Interviewer: What is the target?

Designer: It is a sigma factor-like helix-turn-helix DNA-binding protein from Catenibacterium, or possibly one domain of it. The binder is a nanobody of 118 residues.

Interviewer: The target sequence is: MTTDEVREYLKSYKIYKDRIEYIDNKVLNVHSIQYNKVIGRTSEPKSQNDYIMMKEECKKEMENIRNTINRVTTLKYRMALYYRYVDGLTEYDIADIMGMALRTIQRYEYKGIEELANILE

The starting nanobody is: QVQLVESGGGLVQPGGSLRLSCVDSRSLSGYTLPNWYRQAPGKERELVAALELDGEPNYADSVKGRFTISRDNAKNTVYLQMRDLKPEDTAVYYCNLYDKRLRILYPWGQGTQVTVSS

Where is the site?

Designer: It is a mostly helical surface running from Arg66 to Met100 of the target, with a mix of hydrophobic and charged side chains. Both chains are numbered sequentially, without an antibody numbering scheme. All structures and binding outcomes here come from computation, not measurement. Each trial is compared with the parent sequence, meaning the best design up to that point.

Interviewer: What happens with Y98W, in CDR3?

Designer: It is computed to be unfavorable. The binder's Tyr98 lies against the target's Leu89, Asp93 and Ile97 and hydrogen-bonds to Asp93. Tryptophan is bulkier and lacks the hydroxyl, which may matter here, but the variant has no reliable placement to inspect. Tyr98 stays.

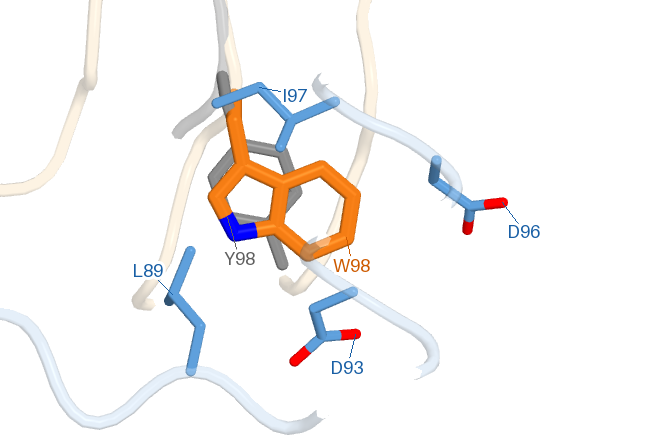
Y98W near the target's Leu89, Asp93, Asp96 and Ile97, with the old side chain gray, the new one orange and target residues blue. The close-ups each come from a single predicted structure, whose polar contacts are dashed; the discussion ignores those that don't recur across predictions.

Interviewer: And R103Y, in the same loop?

Designer: Computed binding goes down. The binder's Arg103 forms a salt bridge with the target's Asp93, which a neutral tyrosine cannot do. The variant's position on the target is uncertain, so the lost charge is only a likely cause. The mutation is dropped.

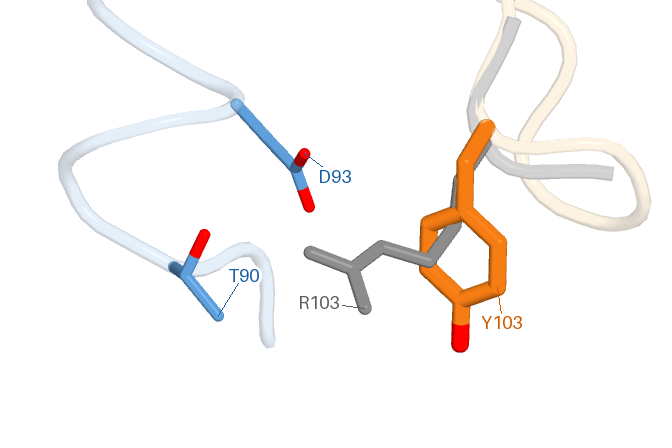
R103Y laid onto the parent's pose, beside the target's Thr90 and Asp93.

Interviewer: What about N58V in CDR2 together with R103N?

Designer: The pair is predicted to destabilize the complex. The binder's Asn58 hydrogen-bonds to the target's Arg78 and rests on Met79 and Tyr82. Valine cannot make that side-chain bond, and asparagine at 103 has no charge for Asp93. No dependable pose emerges, the blame cannot be divided, and neither mutation is kept.

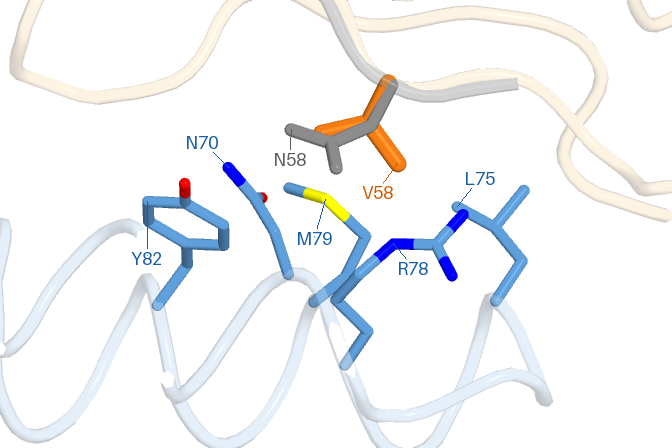
N58V laid onto the parent's pose, with the target's Asn70, Leu75, Arg78, Met79 and Tyr82.

Interviewer: How does E52M, in CDR2, fare?

Designer: The modelled interface improves, and Met52 enters the parent sequence. Glu52 touches the target's Tyr82 but puts a negative charge near Asp87. Methionine is neutral and nestles against Met79, Tyr82 and Tyr83, so less repulsion and more hydrophobic contact plausibly explain the gain.

There are trade-offs nearby. The binder's Asp54 gains contact and a hydrogen bond with Tyr82, though it now sits near Asp87 itself. Leu33 leaves Asp87, Asn58 leaves Tyr82, and Asn96 loses its hydrogen bond to the target's Ile97 backbone.

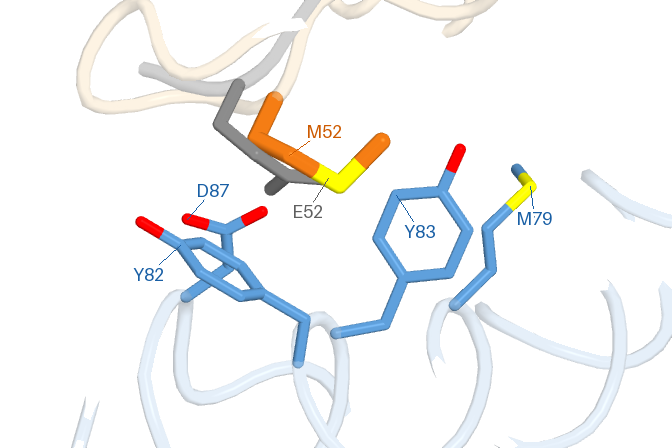
E52M among the target's Met79, Tyr82, Tyr83 and Asp87.

Interviewer: What does L53I do next door?

Designer: It is predicted to be severely damaging. The binder's Leu53 leans on the target's Asp87 and hydrogen-bonds to it through the backbone. Isoleucine branches closer to the backbone and might disturb that arrangement, although the variant cannot be placed with confidence. Leucine remains.

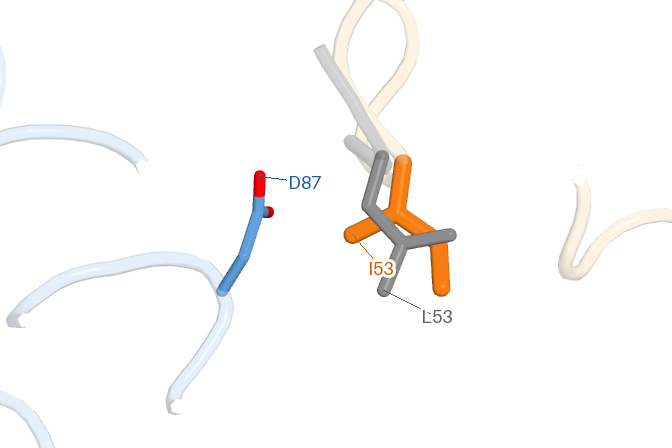
L53I beside the target's Asp87.

Interviewer: What is the outcome for R103K?

Designer: It is predicted to be tolerated, with essentially no change. Lysine makes the same salt bridge to the target's Asp93, suggesting that positive charge matters more than arginine's particular shape. With no gain, the parent sequence keeps Arg103.

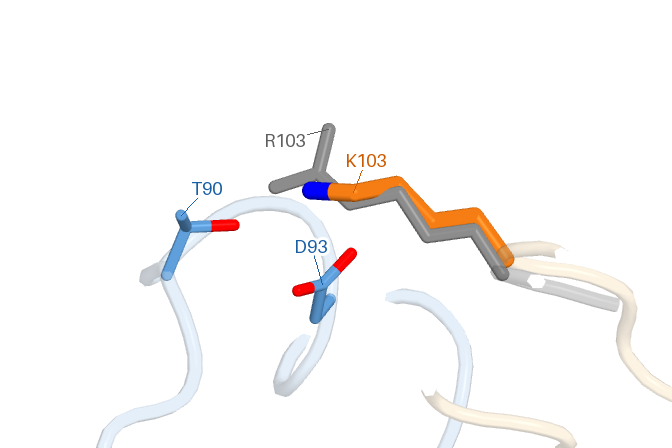
R103K with the target's Thr90 and Asp93.

Interviewer: And Y98W combined with L105A, both in CDR3?

Designer: Computed binding goes up, and both are carried forward. Trp98 gives up tyrosine's hydrogen bond to the target's Asp93 but spreads across Asp93, Asp96 and Ile97. Ala105 settles against Asp96, which Leu105 only grazes.

Elsewhere, the binder's Tyr37 gains a hydrogen bond to the target's Met98 backbone, and the Leu51 backbone gains one to Tyr83. Met52 trades Met79 and Tyr83 for Val86, while Asp54 loses its bond to Tyr82. The small alanine may make room for tryptophan. However, the earlier Y98W trial also lacks Met52, and L105A is never tried alone, so neither mutation can take the credit.

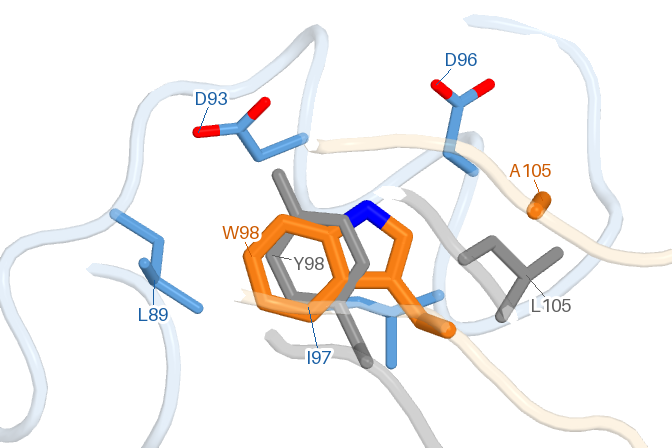
Y98W and L105A with the target's Leu89, Asp93, Asp96 and Ile97.

Interviewer: Where does W98R lead?

Designer: The modelled interface deteriorates, so Trp98 stays. Arginine still touches the target's Asp96 and Ile97 and adds a salt bridge to Asp96, while the binder's Tyr37 picks up Met100. Yet the contact with Asp93 goes. A broad ring seems to be worth more here than an extra charge pair.

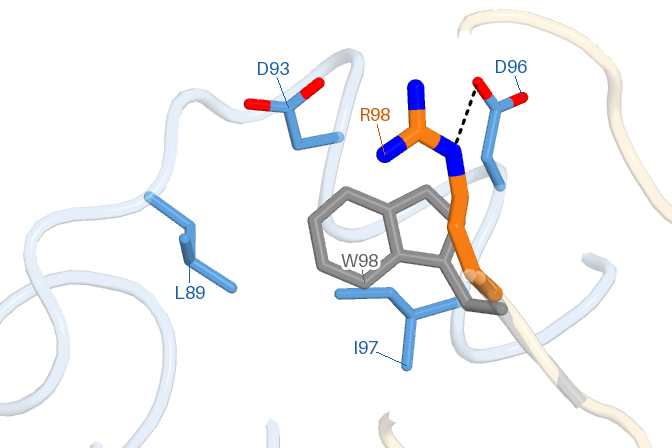
W98R near the target's Leu89, Asp93, Asp96 and Ile97.

Interviewer: What about R103G?

Designer: It is computed to be unfavorable and is discarded. Glycine has no side chain to pair with the target's Asp93 and merely brushes Asp96. That fits a need for positive charge at this binder position.

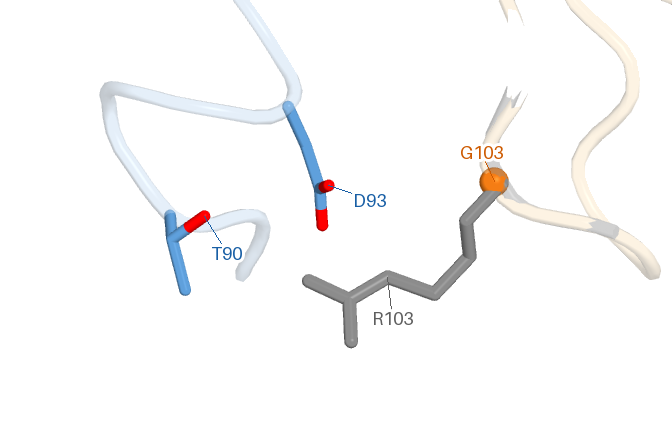
R103G alongside the target's Thr90 and Asp93.

Interviewer: How does D54L, in CDR2, turn out?

Designer: Computed binding goes down sharply, and Asp54 is retained. Its salt bridge to the target's Arg66 disappears, leaving leucine in faint contact with Asp87. The binder's Met52 shifts from Val86 back to Met79 and Tyr83, Glu56 meets Tyr82, and the hydrogen bonds from Tyr37 to Met98 and Leu51 to Tyr83 are lost. The charge pair may help hold the whole loop in register.

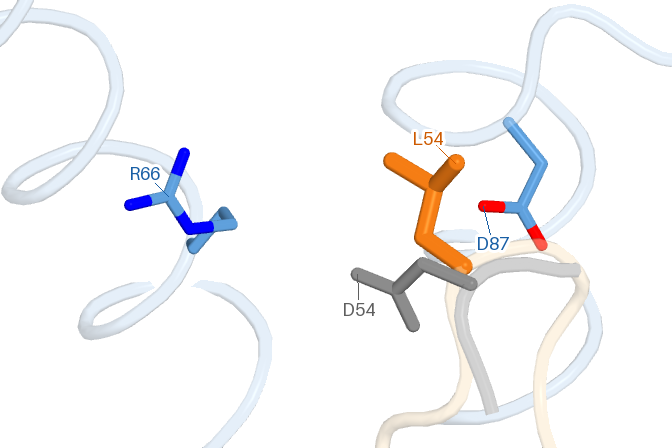
D54L with the target's Arg66 and Asp87.

Interviewer: And L51E, also in CDR2?

Designer: That is predicted to be advantageous, and Glu51 joins the parent sequence. Both leucine and glutamate hydrogen-bond to the target's Tyr83 through their backbone, and the new side chain adds no target contact. The contacts do not explain this gain.

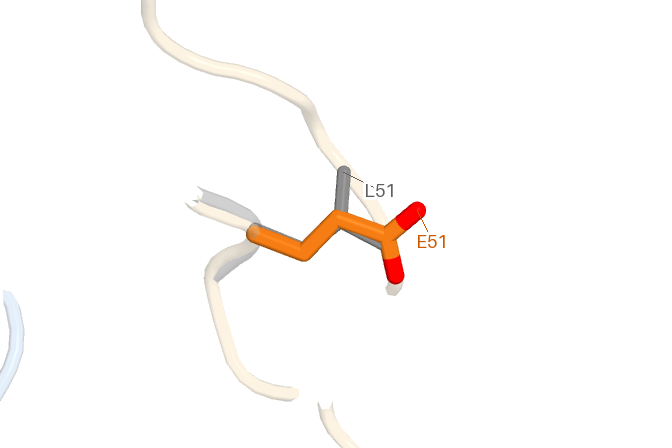
L51E, with no target residue near enough to be drawn.

Interviewer: What does R103K do in this parent sequence?

Designer: Computed binding is about level. Lysine preserves the salt bridge with the target's Asp93 and also rests against that residue, with no net benefit. Arg103 stays.

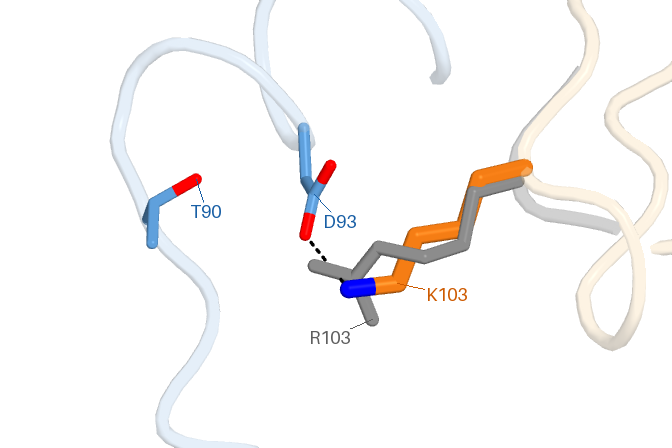
R103K next to the target's Thr90 and Asp93.

Interviewer: What about Y59R in CDR2 with R103W?

Designer: Together they are predicted to destabilize the complex greatly, and both are dropped. The binder's Tyr59 hydrogen-bonds through its backbone to the target's Arg78. Arginine there could bring like charges together, while tryptophan at 103 cannot form the Asp93 salt bridge. Either could contribute, and there is no trustworthy pose to settle it.

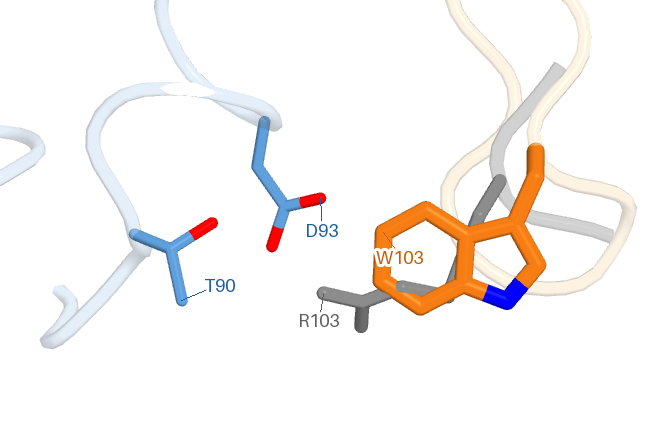
R103W near the target's Thr90 and Asp93.

Interviewer: How do L33H and N35E, in CDR1, fare together?

Designer: The modelled interface deteriorates badly, so neither is adopted. The binder's Leu33 lies against the target's Tyr83 and Ile97, whereas histidine makes no lasting contact. Glu35 keeps Asn35's hydrogen bond to Tyr83 and presses against that residue, but loses the bond to the Ile97 backbone, plausibly because a carboxylate cannot donate one.

The binder's Tyr37 and Glu51 also lose their hydrogen bonds to Met98 and Tyr83. Met52 exchanges Asp87 for Met79, and Trp98 reaches Leu89. This patch may dislike added polarity, but the two mutations cannot be separated.

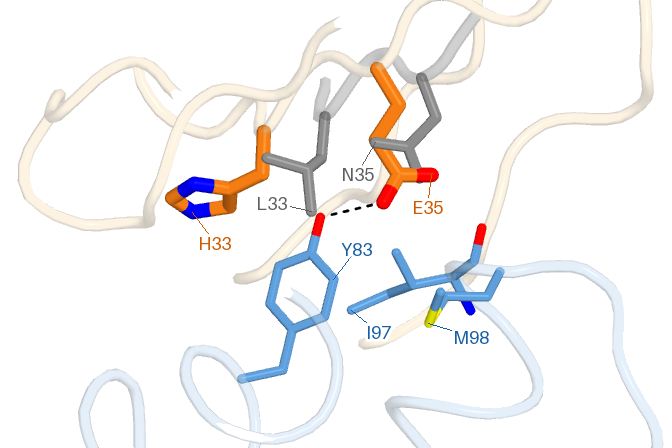
L33H and N35E with the target's Tyr83, Ile97 and Met98.

Interviewer: What happens with I104R, in CDR3?

Designer: It is predicted to be tolerated, without any real gain, so Ile104 remains. Isoleucine has no stable contact with the target, and arginine only skims Asp96. Placing a positive charge near an acid does not guarantee a salt bridge.

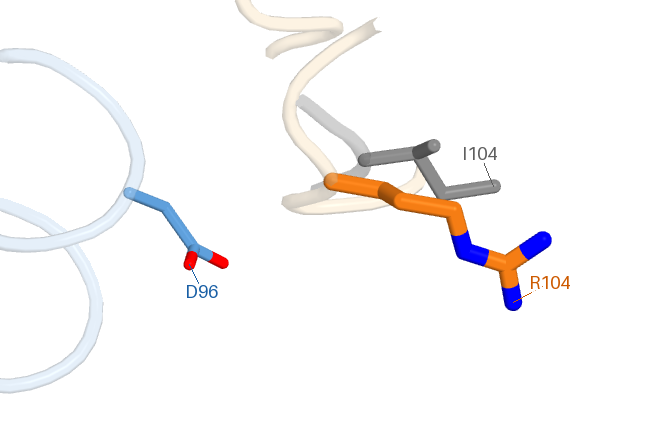
I104R near the target's Asp96.

Interviewer: And N58R?

Designer: It is computed to be highly unfavorable, and Asn58 stays. In this parent sequence, asparagine fits against the target's Leu75, Met79 and Tyr82 and hydrogen-bonds to Arg78. Arginine loses that bond and only glances off Asn70, Leu75 and Tyr82. It is probably too long, and carries the same charge as Arg78. The binder's Leu33 and Glu51 also let go of Tyr83, while Met52 slides from Val86 to Met79.

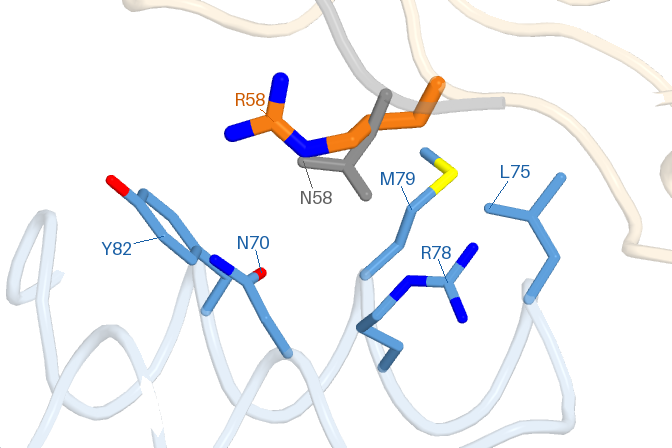
N58R among the target's Asn70, Leu75, Arg78, Met79 and Tyr82.

Interviewer: What does Y31I do, in CDR1?

Designer: The modelled interface is neither better nor worse to any real degree. Neither tyrosine nor isoleucine holds a contact with the target, which fits a position outside the binding surface. The parent sequence keeps Tyr31.

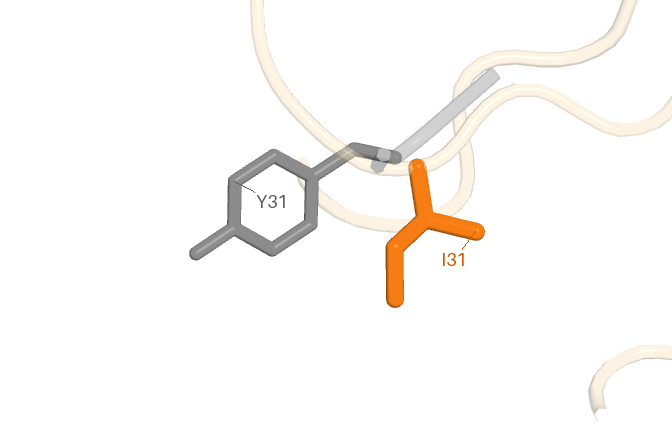
Y31I, with no target residue within drawing distance.

Interviewer: How does W98V turn out?

Designer: Computed binding goes down steeply, and tryptophan is kept. Valine is presumably too small to cover the target's Asp93, Asp96 and Ile97 as the ring does, though the variant has no reliable pose to confirm that.

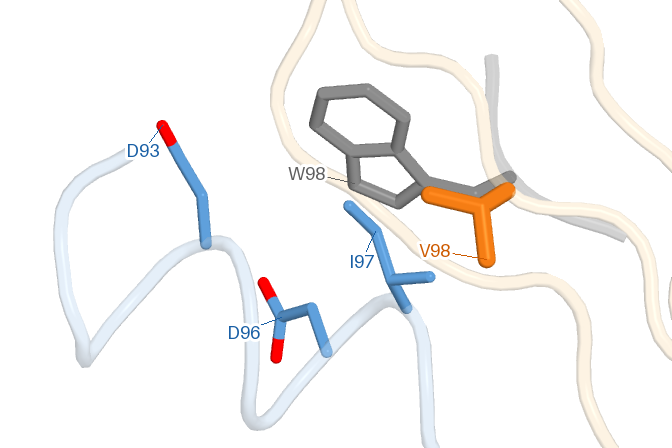
W98V laid onto the parent's pose, with the target's Asp93, Asp96 and Ile97.

Interviewer: What about L33I?

Designer: It is predicted to stabilize the complex and is carried forward. Isoleucine touches the target's Tyr83 and Ile97 more lightly than leucine does, and the binder's Asn35 loses its hydrogen bond to the Ile97 backbone. Those contact changes do not account for the improvement.

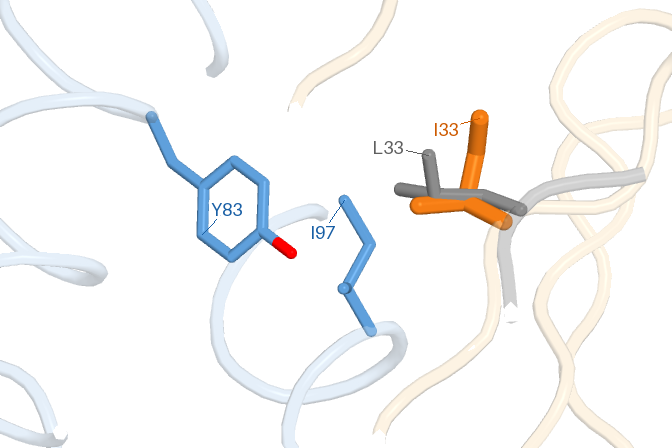
L33I beside the target's Tyr83 and Ile97.

Interviewer: Which design is best overall?

Designer: The one carrying L33I, L51E, E52M, Y98W and L105A. Its computed binding is far better than that of the starting nanobody, and its interface is predicted with confidence.

Its sequence is: QVQLVESGGGLVQPGGSLRLSCVDSRSLSGYTIPNWYRQAPGKERELVAAEMLDGEPNYADSVKGRFTISRDNAKNTVYLQMRDLKPEDTAVYYCNLWDKRLRIAYPWGQGTQVTVSS

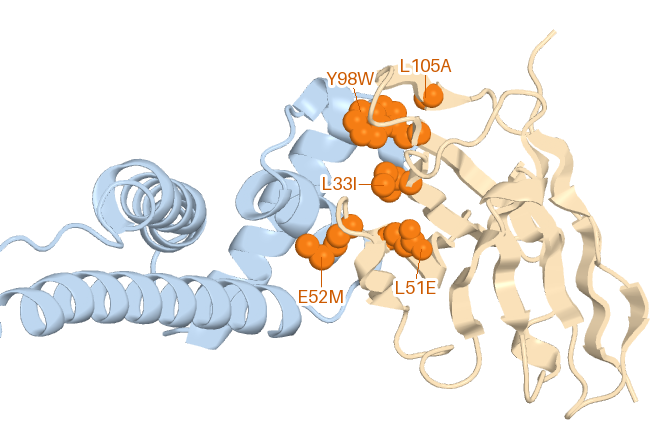
The whole final complex, with the target pale blue, the binder pale orange and side chains that differ from the start shown as orange spheres.

Interviewer: So what does this target want from a binder?

Designer: Around the target's Asp93, Asp96 and Ile97, the predictions favor a broad aromatic side chain at binder position 98, here tryptophan accompanied by alanine at 105. They also favor arginine or lysine at 103 to pair with Asp93.

In CDR2, they favor neutral, hydrophobic Met52 against the target's Tyr82, Val86 and Asp87, Leu53 against Asp87 and Leu89, and compact, polar Asn58 bonding to Arg78. They favor keeping Asp54 too, although in the final model it is the binder's Glu56 that pairs with Arg66. Ile33 and Glu51 are preferred for reasons the contacts leave open.

The binder's Asn35 and the backbones of Glu51, Leu53 and Tyr59 supply hydrogen bonds to the target's Tyr83, Asp87 and Arg78. The framework contributes as well: Tyr37 meets the target's Met98 and Met100, Leu47 covers Leu75, Lys76 and Met79, and Trp108 rests on Gly99. Most of these supporting positions are not tested individually.

Interviewer: And what should a design avoid?

Designer: The predictions argue against glutamate at binder position 52, isoleucine at 53, leucine at 54, arginine at 58, valine or arginine at 98, and His33 combined with Glu35. Every variant that removes the positive charge at 103 is also computed to be unfavorable.